# Minibinder design against an Asp23/Gls24 family envelope stress response protein

Target, from Bacillota: MIIKKTTALGDIAVNESVIAKAIIKSALEAGDRIFPATEKGKIIGTYKKIGTGDLSGHFEFEETGNKYKIVFYTVIIFGSSIKSVTETVLDELQNKMQTMFPEYGGELILKIVGVKSKNVAERNIEVKREYEPAG

Starting binder: GSDEIRTKIMRQFGKLENIAQEEADRISGGKPVHIDIKIVDKDDEPSLDVVVKGPELSPEVKEELKRAIEKRGGRVLERVIDLIDKLVKQ

Predicted starting complex, target first:
Amino acid sequence: MIIKKTTALGDIAVNESVIAKAIIKSALEAGDRIFPATEKGKIIGTYKKIGTGDLSGHFEFEETGNKYKIVFYTVIIFGSSIKSVTETVLDELQNKMQTMFPEYGGELILKIVGVKSKNVAERNIEVKREYEPAG
Amino acid sequence: GSDEIRTKIMRQFGKLENIAQEEADRISGGKPVHIDIKIVDKDDEPSLDVVVKGPELSPEVKEELKRAIEKRGGRVLERVIDLIDKLVKQ
């Protein structure tokens, strides 16, 4: 666990809700062009309105050694630049994670599971970013 | 910066460790005990998720210990949540 203290009795740690907060805050940089979604492509709400509990079970966080892996699912507005939206979100998420945990490398996987106009059309697009520890 | 905030969070974890140790000493009667604590903030409702294990502890003792830690840990929980919010805003 990224924020953890090991004690003689056991572990004290922050739940993965810190990661959910980072995802939400980062996705807000893309405004109304991106929506939080389930793996199956159902929109959960808007990043402006959802809380960390709404993302519970709809993202993955793993830590192995000094590297973490984050996987989350999104639906993007029809006509938006996938490159622009995903770079905006991943740049900010990487920056937040590196600022918070500079000793860790990261793997960020943004999955686009749909495109929204009036209805959601299914997609299966994965945008991956990997990086070395910042410090 | 973020190093200072992380240091403050770890200091709060130290307070929670002390609470858990004191309650374990009082309630577990010297029997082996394992206590994991997670700070949870779902939908802005912060809570402590306390898991107590011990082969020599009754379910009633485990529940008593869990509740005691949850009750005493409330102020630490609030402070950790505030610090996490600051950390995420960096």

All structures here are computed models, so every effect on binding is a prediction, not a measurement.

## The strand and its flanking helices

Trial 1, Asp36Asn+Lys38Asn+Asp41Met, is predicted to bind far more weakly than the starting binder, our initial parent sequence. No reliable pose emerges. In the parent, binder Asp36 hydrogen-bonds to the target's Asp11 backbone, Lys38 grazes target Ala13, and Asp41 forms a salt bridge with target Lys21. Methionine cannot supply that charge, which may contribute.

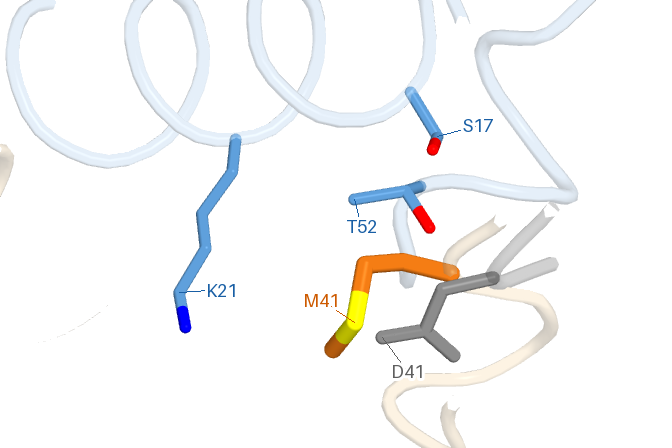
Asp41Met near target Ser17, Lys21 and Thr52, with the old side chain gray, the new one orange and target residues blue. The close-ups each come from a single predicted structure, whose polar contacts are dashed; the text counts only contacts that most of the models share.

Trial 2 tests Met10Tyr+Leu16Val+His34Met, and predicted binding is much weaker, with no dependable pose. In the parent's first helix, Met10 rests on target Lys4 and Lys5, and Leu16 on target Ile12, while strand residue His34 hydrogen-bonds to the target's Leu9 backbone. Altered packing or a lost polar contact could be responsible.

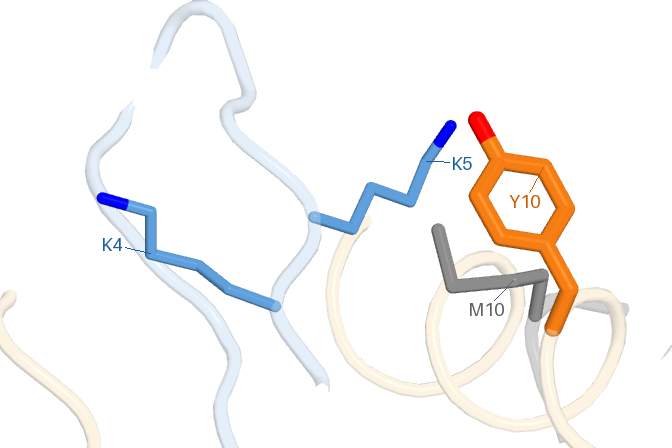
Met10Tyr overlaid on the parent pose, near target Lys4 and Lys5.

In trial 3, Gln21Met+Ile35Met+Val88Thr is predicted to bind more weakly. Both methionines preserve the contacts with target Leu9. In the binder's second helix, Thr88 still meets target Lys21 and Met100 and adds Val18, but loses the backbone hydrogen bond to Lys96. Its hydroxyl may suit this largely nonpolar patch poorly.

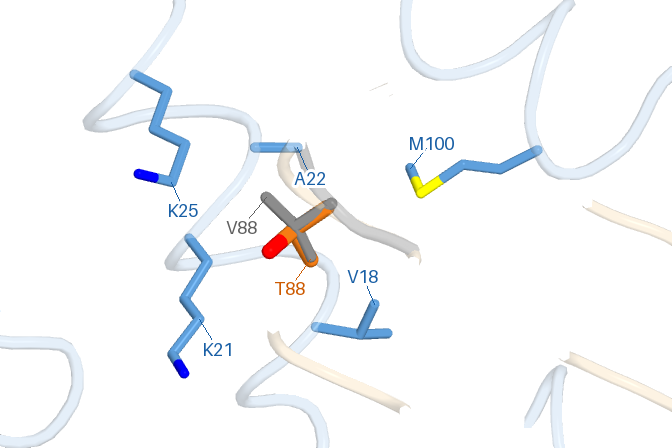
Val88Thr among target Val18, Lys21, Ala22, Lys25 and Met100.

Trial 4, Gln21Leu+Asp41Lys+Leu87Phe, should bind far more weakly by prediction, and its placement is uncertain. The parent's Gln21 and Leu87 lie against target Leu9 and Met100, respectively. Repulsion is a plausible culprit, since binder residue 41 now brings a positive charge to target Lys21.

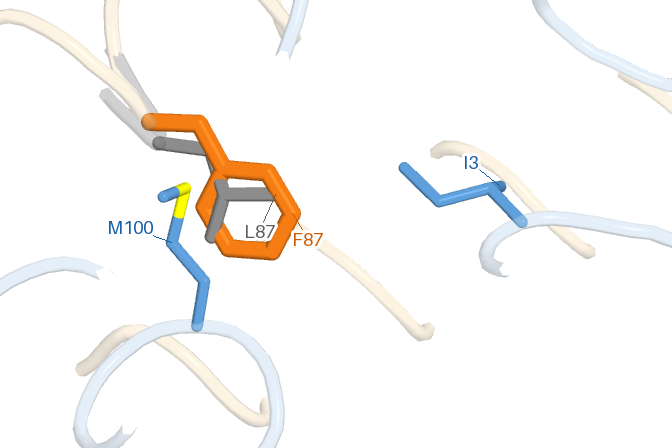
Leu87Phe beside target Ile3 and Met100.

For trial 5, Lys38Phe+Ile84Phe+Val88Lys, modelled binding is again much weaker, without a trustworthy pose. Binder Ile84 normally sits on target Val14 and Val18, where a ring may be too bulky, and Lys88 would introduce like charge beside target Lys21.

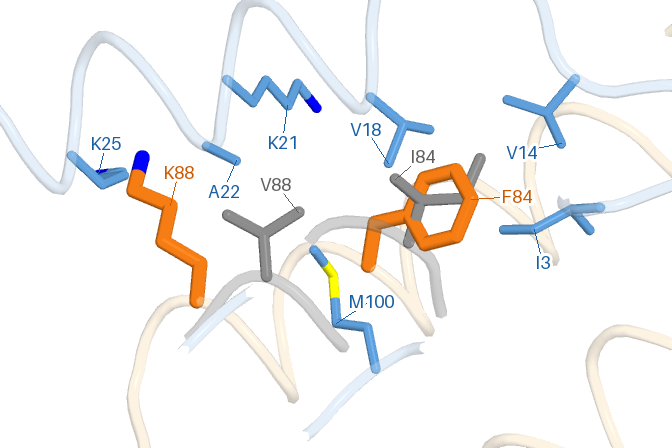
Val88Lys and Ile84Phe overlaid on the parent pose, near target Val14, Val18, Lys21 and Met100.

## Contacts around target Met100

Trial 6, Arg6Met+Gln12Glu+Val40Ile, is predicted to bind more tightly and becomes the parent sequence. Binder residue 6, in the first helix, trades a hydrogen bond to the target's Met100 backbone for packing against Ile3 and Phe101, natural partners for a flexible nonpolar chain. Binder Ile40 stays on target Asn15, now joined by Lys38, and residue 12 has no lasting contact before or after. Met6 offers an appealing explanation, but is not tested alone.

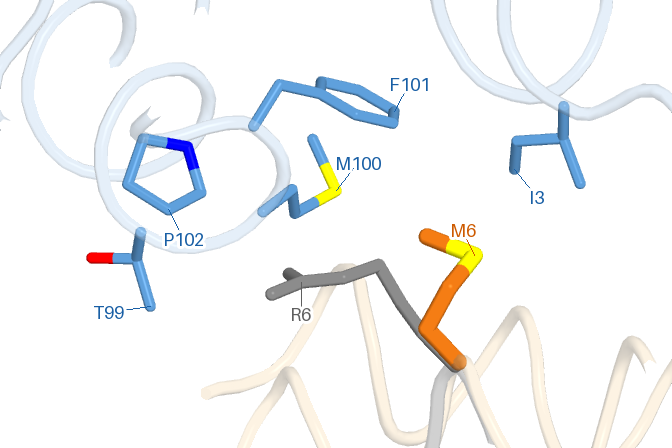
Arg6Met near target Ile3, Met100 and Phe101.

With Gln21Lys+Leu87Met+Lys89Ser, trial 7 is predicted to bind more tightly still, and all three substitutions join the parent sequence. Binder residues 21 and 87 keep their target partners, Leu9 and Met100, while Ser89 only brushes target Lys25 and Lys96. Removing a positive charge near those lysines could help, though the contacts show no clear cause.

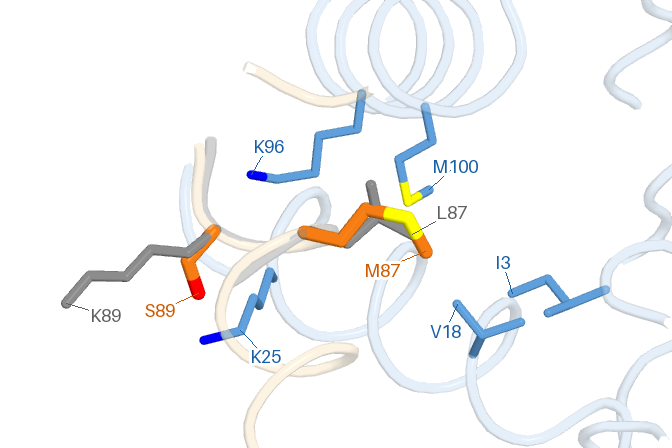
Leu87Met and Lys89Ser near target Lys25, Lys96 and Met100.

Trial 8, Ile37Asp+Asp43Gln+Val88Tyr, is predicted to bind far more weakly than this new parent, with no credible pose. In the parent, Ile37 covers target Ile12, Asp43 hydrogen-bonds to the target's Thr52 backbone, and Val88 nestles among target Lys21, Ala22, Lys25 and Met100. Tyrosine may overfill that last site.

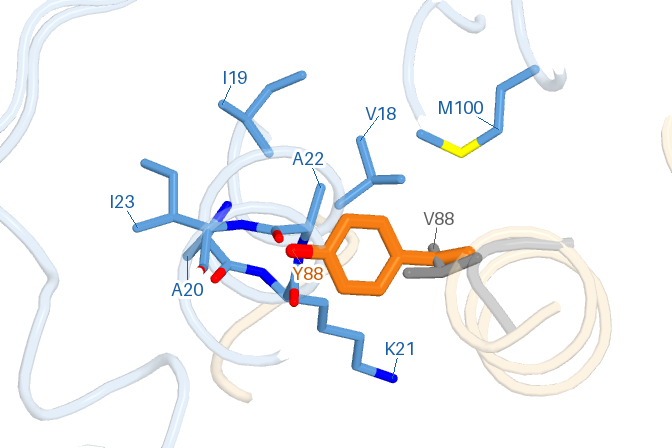
Val88Tyr overlaid on the parent pose, near target Lys21, Ala22 and Met100.

## The target's Ile3 to Asn15 segment

Predicted binding is weaker in trial 9, Glu17Val+Ala20Phe+His34Met. Binder Val17 cannot keep glutamate's salt bridge to target Lys5, and Met34 gives up the hydrogen bond to the target's Leu9 backbone. Phe20 and Met34 both pack against that leucine, apparently without making up the difference.

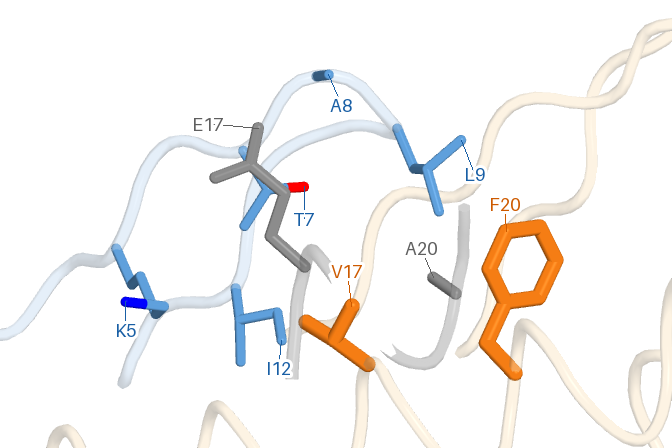
Glu17Val and Ala20Phe near target Lys5, Thr7, Leu9 and Ile12.

Trial 10, Gly14Asn+Lys21Tyr+Ile37Glu, leaves predicted binding about the same, so the parent stays. Binder Asn14 gains a hydrogen bond to target Lys5, and Tyr21 remains on target Leu9. Glu37 retains the packing on target Ile12 and the backbone pairing with Asp11 and Ala13. Such pairing uses main-chain atoms, which may explain why so different a side chain is tolerated.

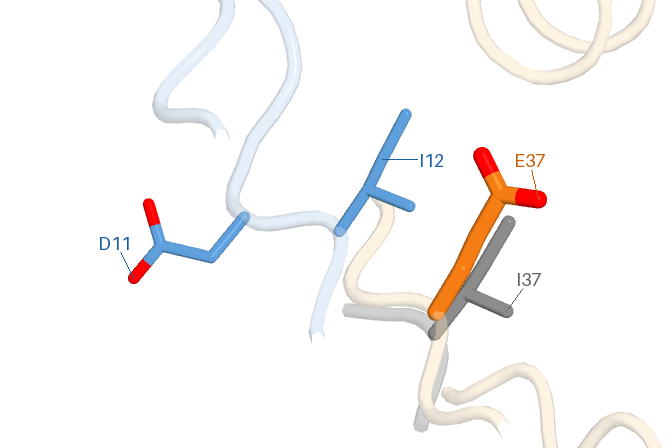
Ile37Glu beside target Asp11 and Ile12.

Trial 11, Phe13Ala+His34Phe+Ile84Val, is predicted to bind much more weakly, and the binder shifts. The parent's Phe13 spans target Ile3, Lys4, Lys5, Ile12, Ala13 and Val14, whereas alanine merely grazes Ile12 and Val14, probably leaving a hollow. Binder Phe34 also loses histidine's hydrogen bond, and Val84 moves from target Val14 and Val18 to Ile19.

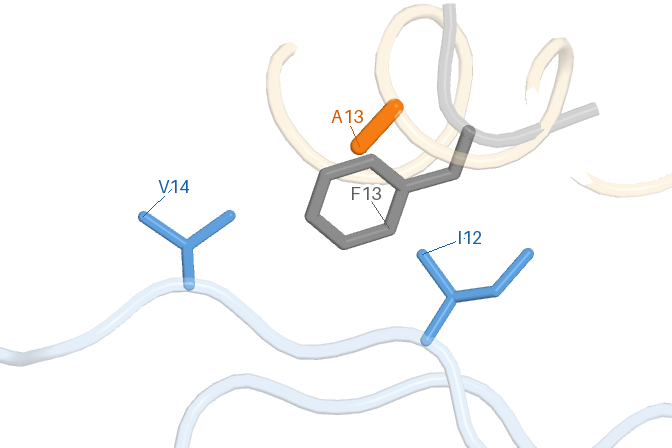
Phe13Ala near target Ile12 and Val14, with the parent overlaid on the new pose.

In trial 12, Ala20Ser+Asp36Val+Ile40Phe, computed binding is far weaker and the pose moves. Binder Val36 loses the hydrogen bond to the target's Asp11 backbone, Ser20 loses a faint touch on target Leu9, and Phe40 still meets target Asn15. Binder Met6 leaves target Ile3 and Phe101, suggesting that the disturbance spreads across the interface.

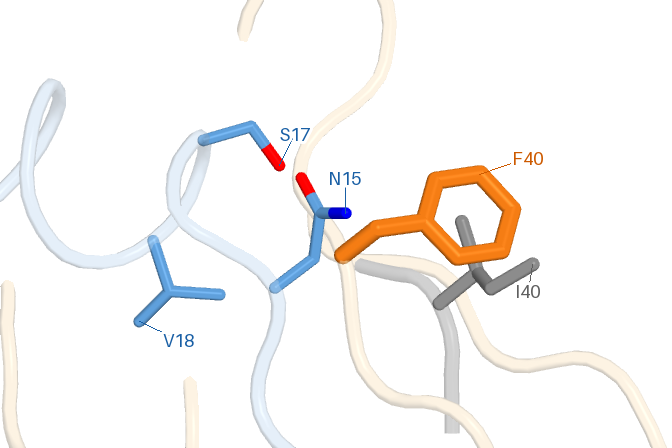
Ile40Phe near target Asn15, Ser17 and Val18, with the parent overlaid on the new pose.

Trial 13, Asn18Asp+Ile40Val+Ser89Lys, is predicted to bind more weakly. Binder residue 18 has no stable contact either way, Val40 keeps target Asn15, and Lys89 skims target Lys96, while Val88 loses target Ala22. These small changes explain little, but two substitutions undo earlier ones, hinting that Ile40 or Ser89 is useful.

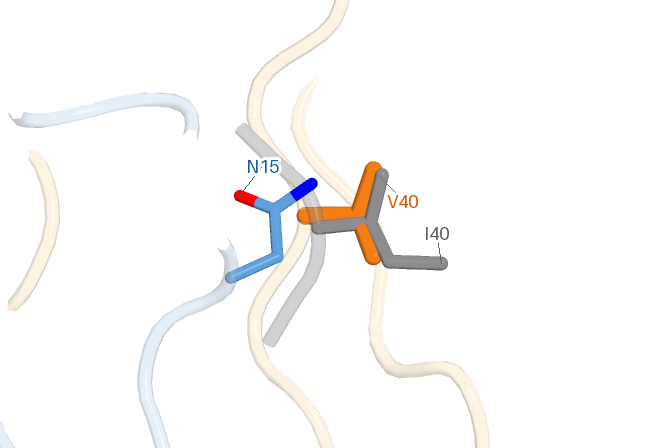
Ile40Val beside target Asn15.

For trial 14, Ile9Leu+Ile39Tyr+Ile84Thr, the model predicts much weaker binding. Binder Leu9 packs more closely on target Ile3, and Tyr39 preserves the strand pairing, although Ile40 loses target Asn15. Binder Thr84 exchanges packing on target Val18 for a hydrogen bond to Lys21, perhaps a poor trade at a nonpolar site.

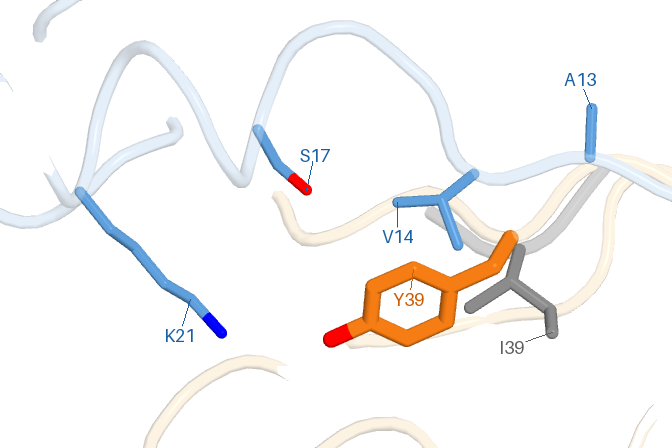
Ile39Tyr near target Ala13, Val14, Ser17 and Lys21.

Trial 15, Ala20Glu+Val33Phe+Asp36Glu, is predicted to bind far more weakly and yields no convincing pose. The parent's Ala20 and Val33 lightly touch target Leu9, so larger groups might crowd it. Binder Glu36 keeps the negative charge near target Asp11, yet its extra length could spoil the hydrogen bond.

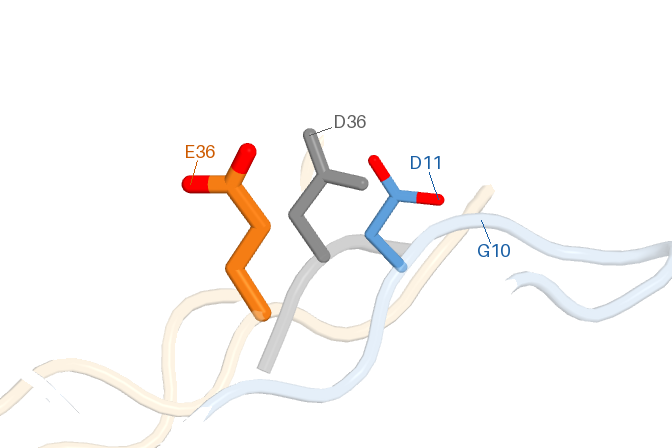
Asp36Glu overlaid on the parent pose, near target Gly10 and Asp11.

## Both helices and the loop after the strand

Trial 16, Lys38Tyr+Ile40Phe+Val88Tyr, also has much weaker predicted binding. Binder Tyr38 loses lysine's packing on target Met1 and Asn15, while Phe40 keeps Asn15. Binder Tyr88 leaves target Lys21, Lys25 and Lys96 for Ile19, Ile23 and Ser26, and Ile84 loses target Val18. The large ring seems to unseat the second helix.

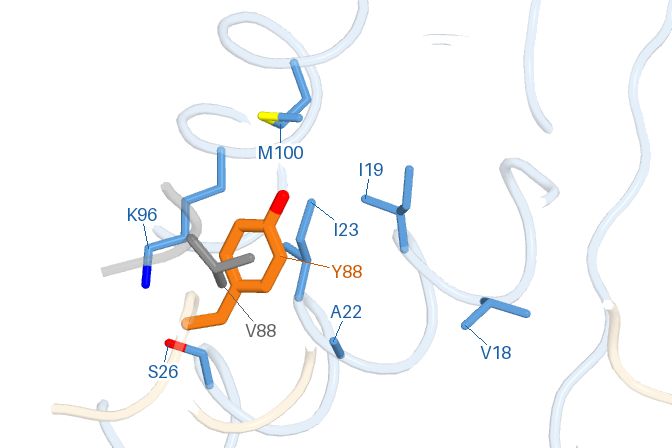
Val88Tyr near target Ile19, Ala22, Ile23, Ser26 and Met100.

Phe13Tyr+Asp43Asn+Val88Ile, in trial 17, is predicted to bind more weakly, in a shifted pose. Binder Tyr13 hydrogen-bonds to the target's Ile3 backbone but loses Lys4, Ala13 and Val14. Asn43 loses its hold on target Thr52, and Ile88 swaps target Lys21 and Lys25 for Ile23. Even small additions may disturb the fit.

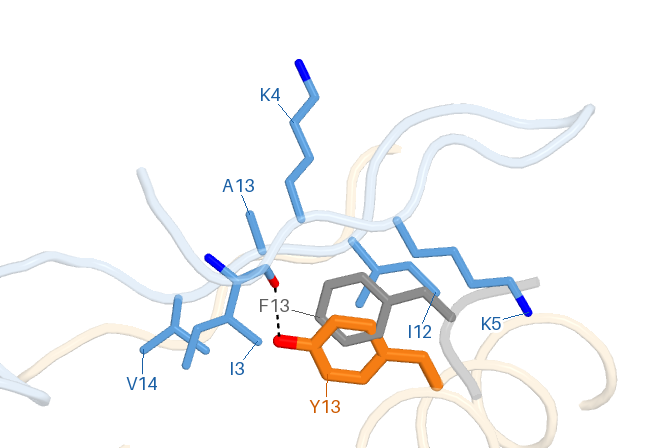
Phe13Tyr near target Ile3, Lys5, Ile12 and Val14.

Trial 18, Glu17Asp+Lys21Phe+Asp43Ser, is predicted to bind about as tightly as the parent, which is retained. Binder Asp17 replaces the salt bridge to target Lys5 with a hydrogen bond to Thr7, Phe21 only grazes target Leu9, and Ser43 bonds to target Thr52 through its own backbone. Alternative polar contacts appear to suffice here.

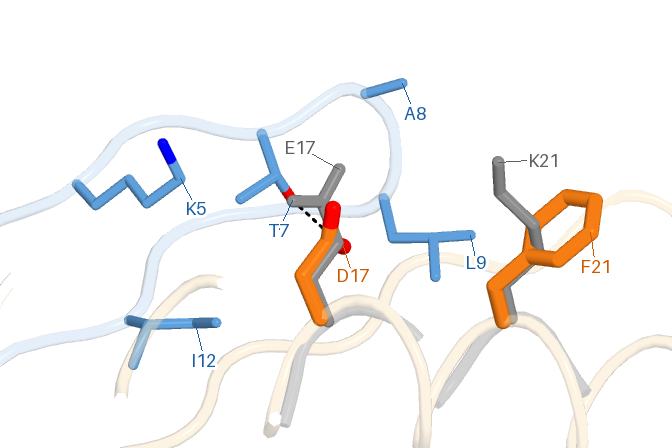
Glu17Asp and Lys21Phe near target Lys5, Thr7 and Leu9.

## The interface as a whole

The best design comes from trial 7 and carries Arg6Met+Gln12Glu+Gln21Lys+Val40Ile+Leu87Met+Lys89Ser. It is predicted to bind far more tightly than the start, with a confidently modelled interface.

Final binder: GSDEIMTKIMREFGKLENIAKEEADRISGGKPVHIDIKIIDKDDEPSLDVVVKGPELSPEVKEELKRAIEKRGGRVLERVIDLIDKMVSQ

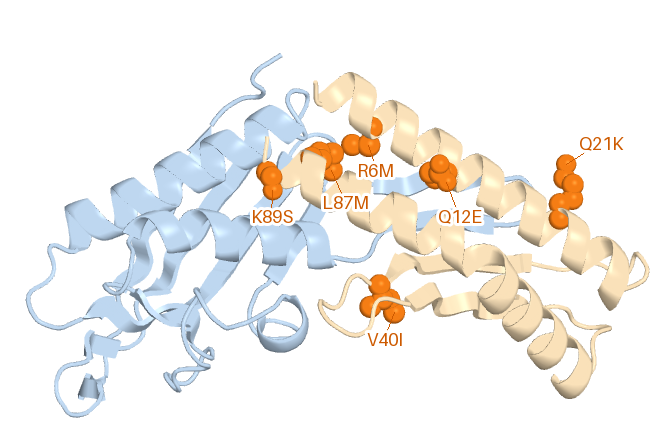
The final complex, with the target pale blue, the binder pale orange and substituted side chains as orange spheres.

Because substitutions always come in groups, preferences at single positions are inferences. The predictions favor a binder strand whose residues 35, 37 and 39 pair with the target backbone from Leu9 to Asn15, supported by His34, Asp36, Lys38 and Ile40. Around it they favor well-fitted nonpolar side chains: Phe13 across target Ile3 to Val14, Met6 on Ile3 and Phe101, Ile84 on Val14 and Val18, and Met87 and Val88 on Met100.

The favored pattern also keeps acidic binder residues 41 and 85 beside target Lys21, a polar residue at 17, and serine rather than lysine at 89. Binder positions 21 and 37 look more permissive. The predictions argue against resizing Phe13, Ile84 or Val88, crowding positions 20, 38 and 40 with aromatic rings, giving up the hydrogen bonds of His34 and Asp36, and pointing positive charge at target Lys21.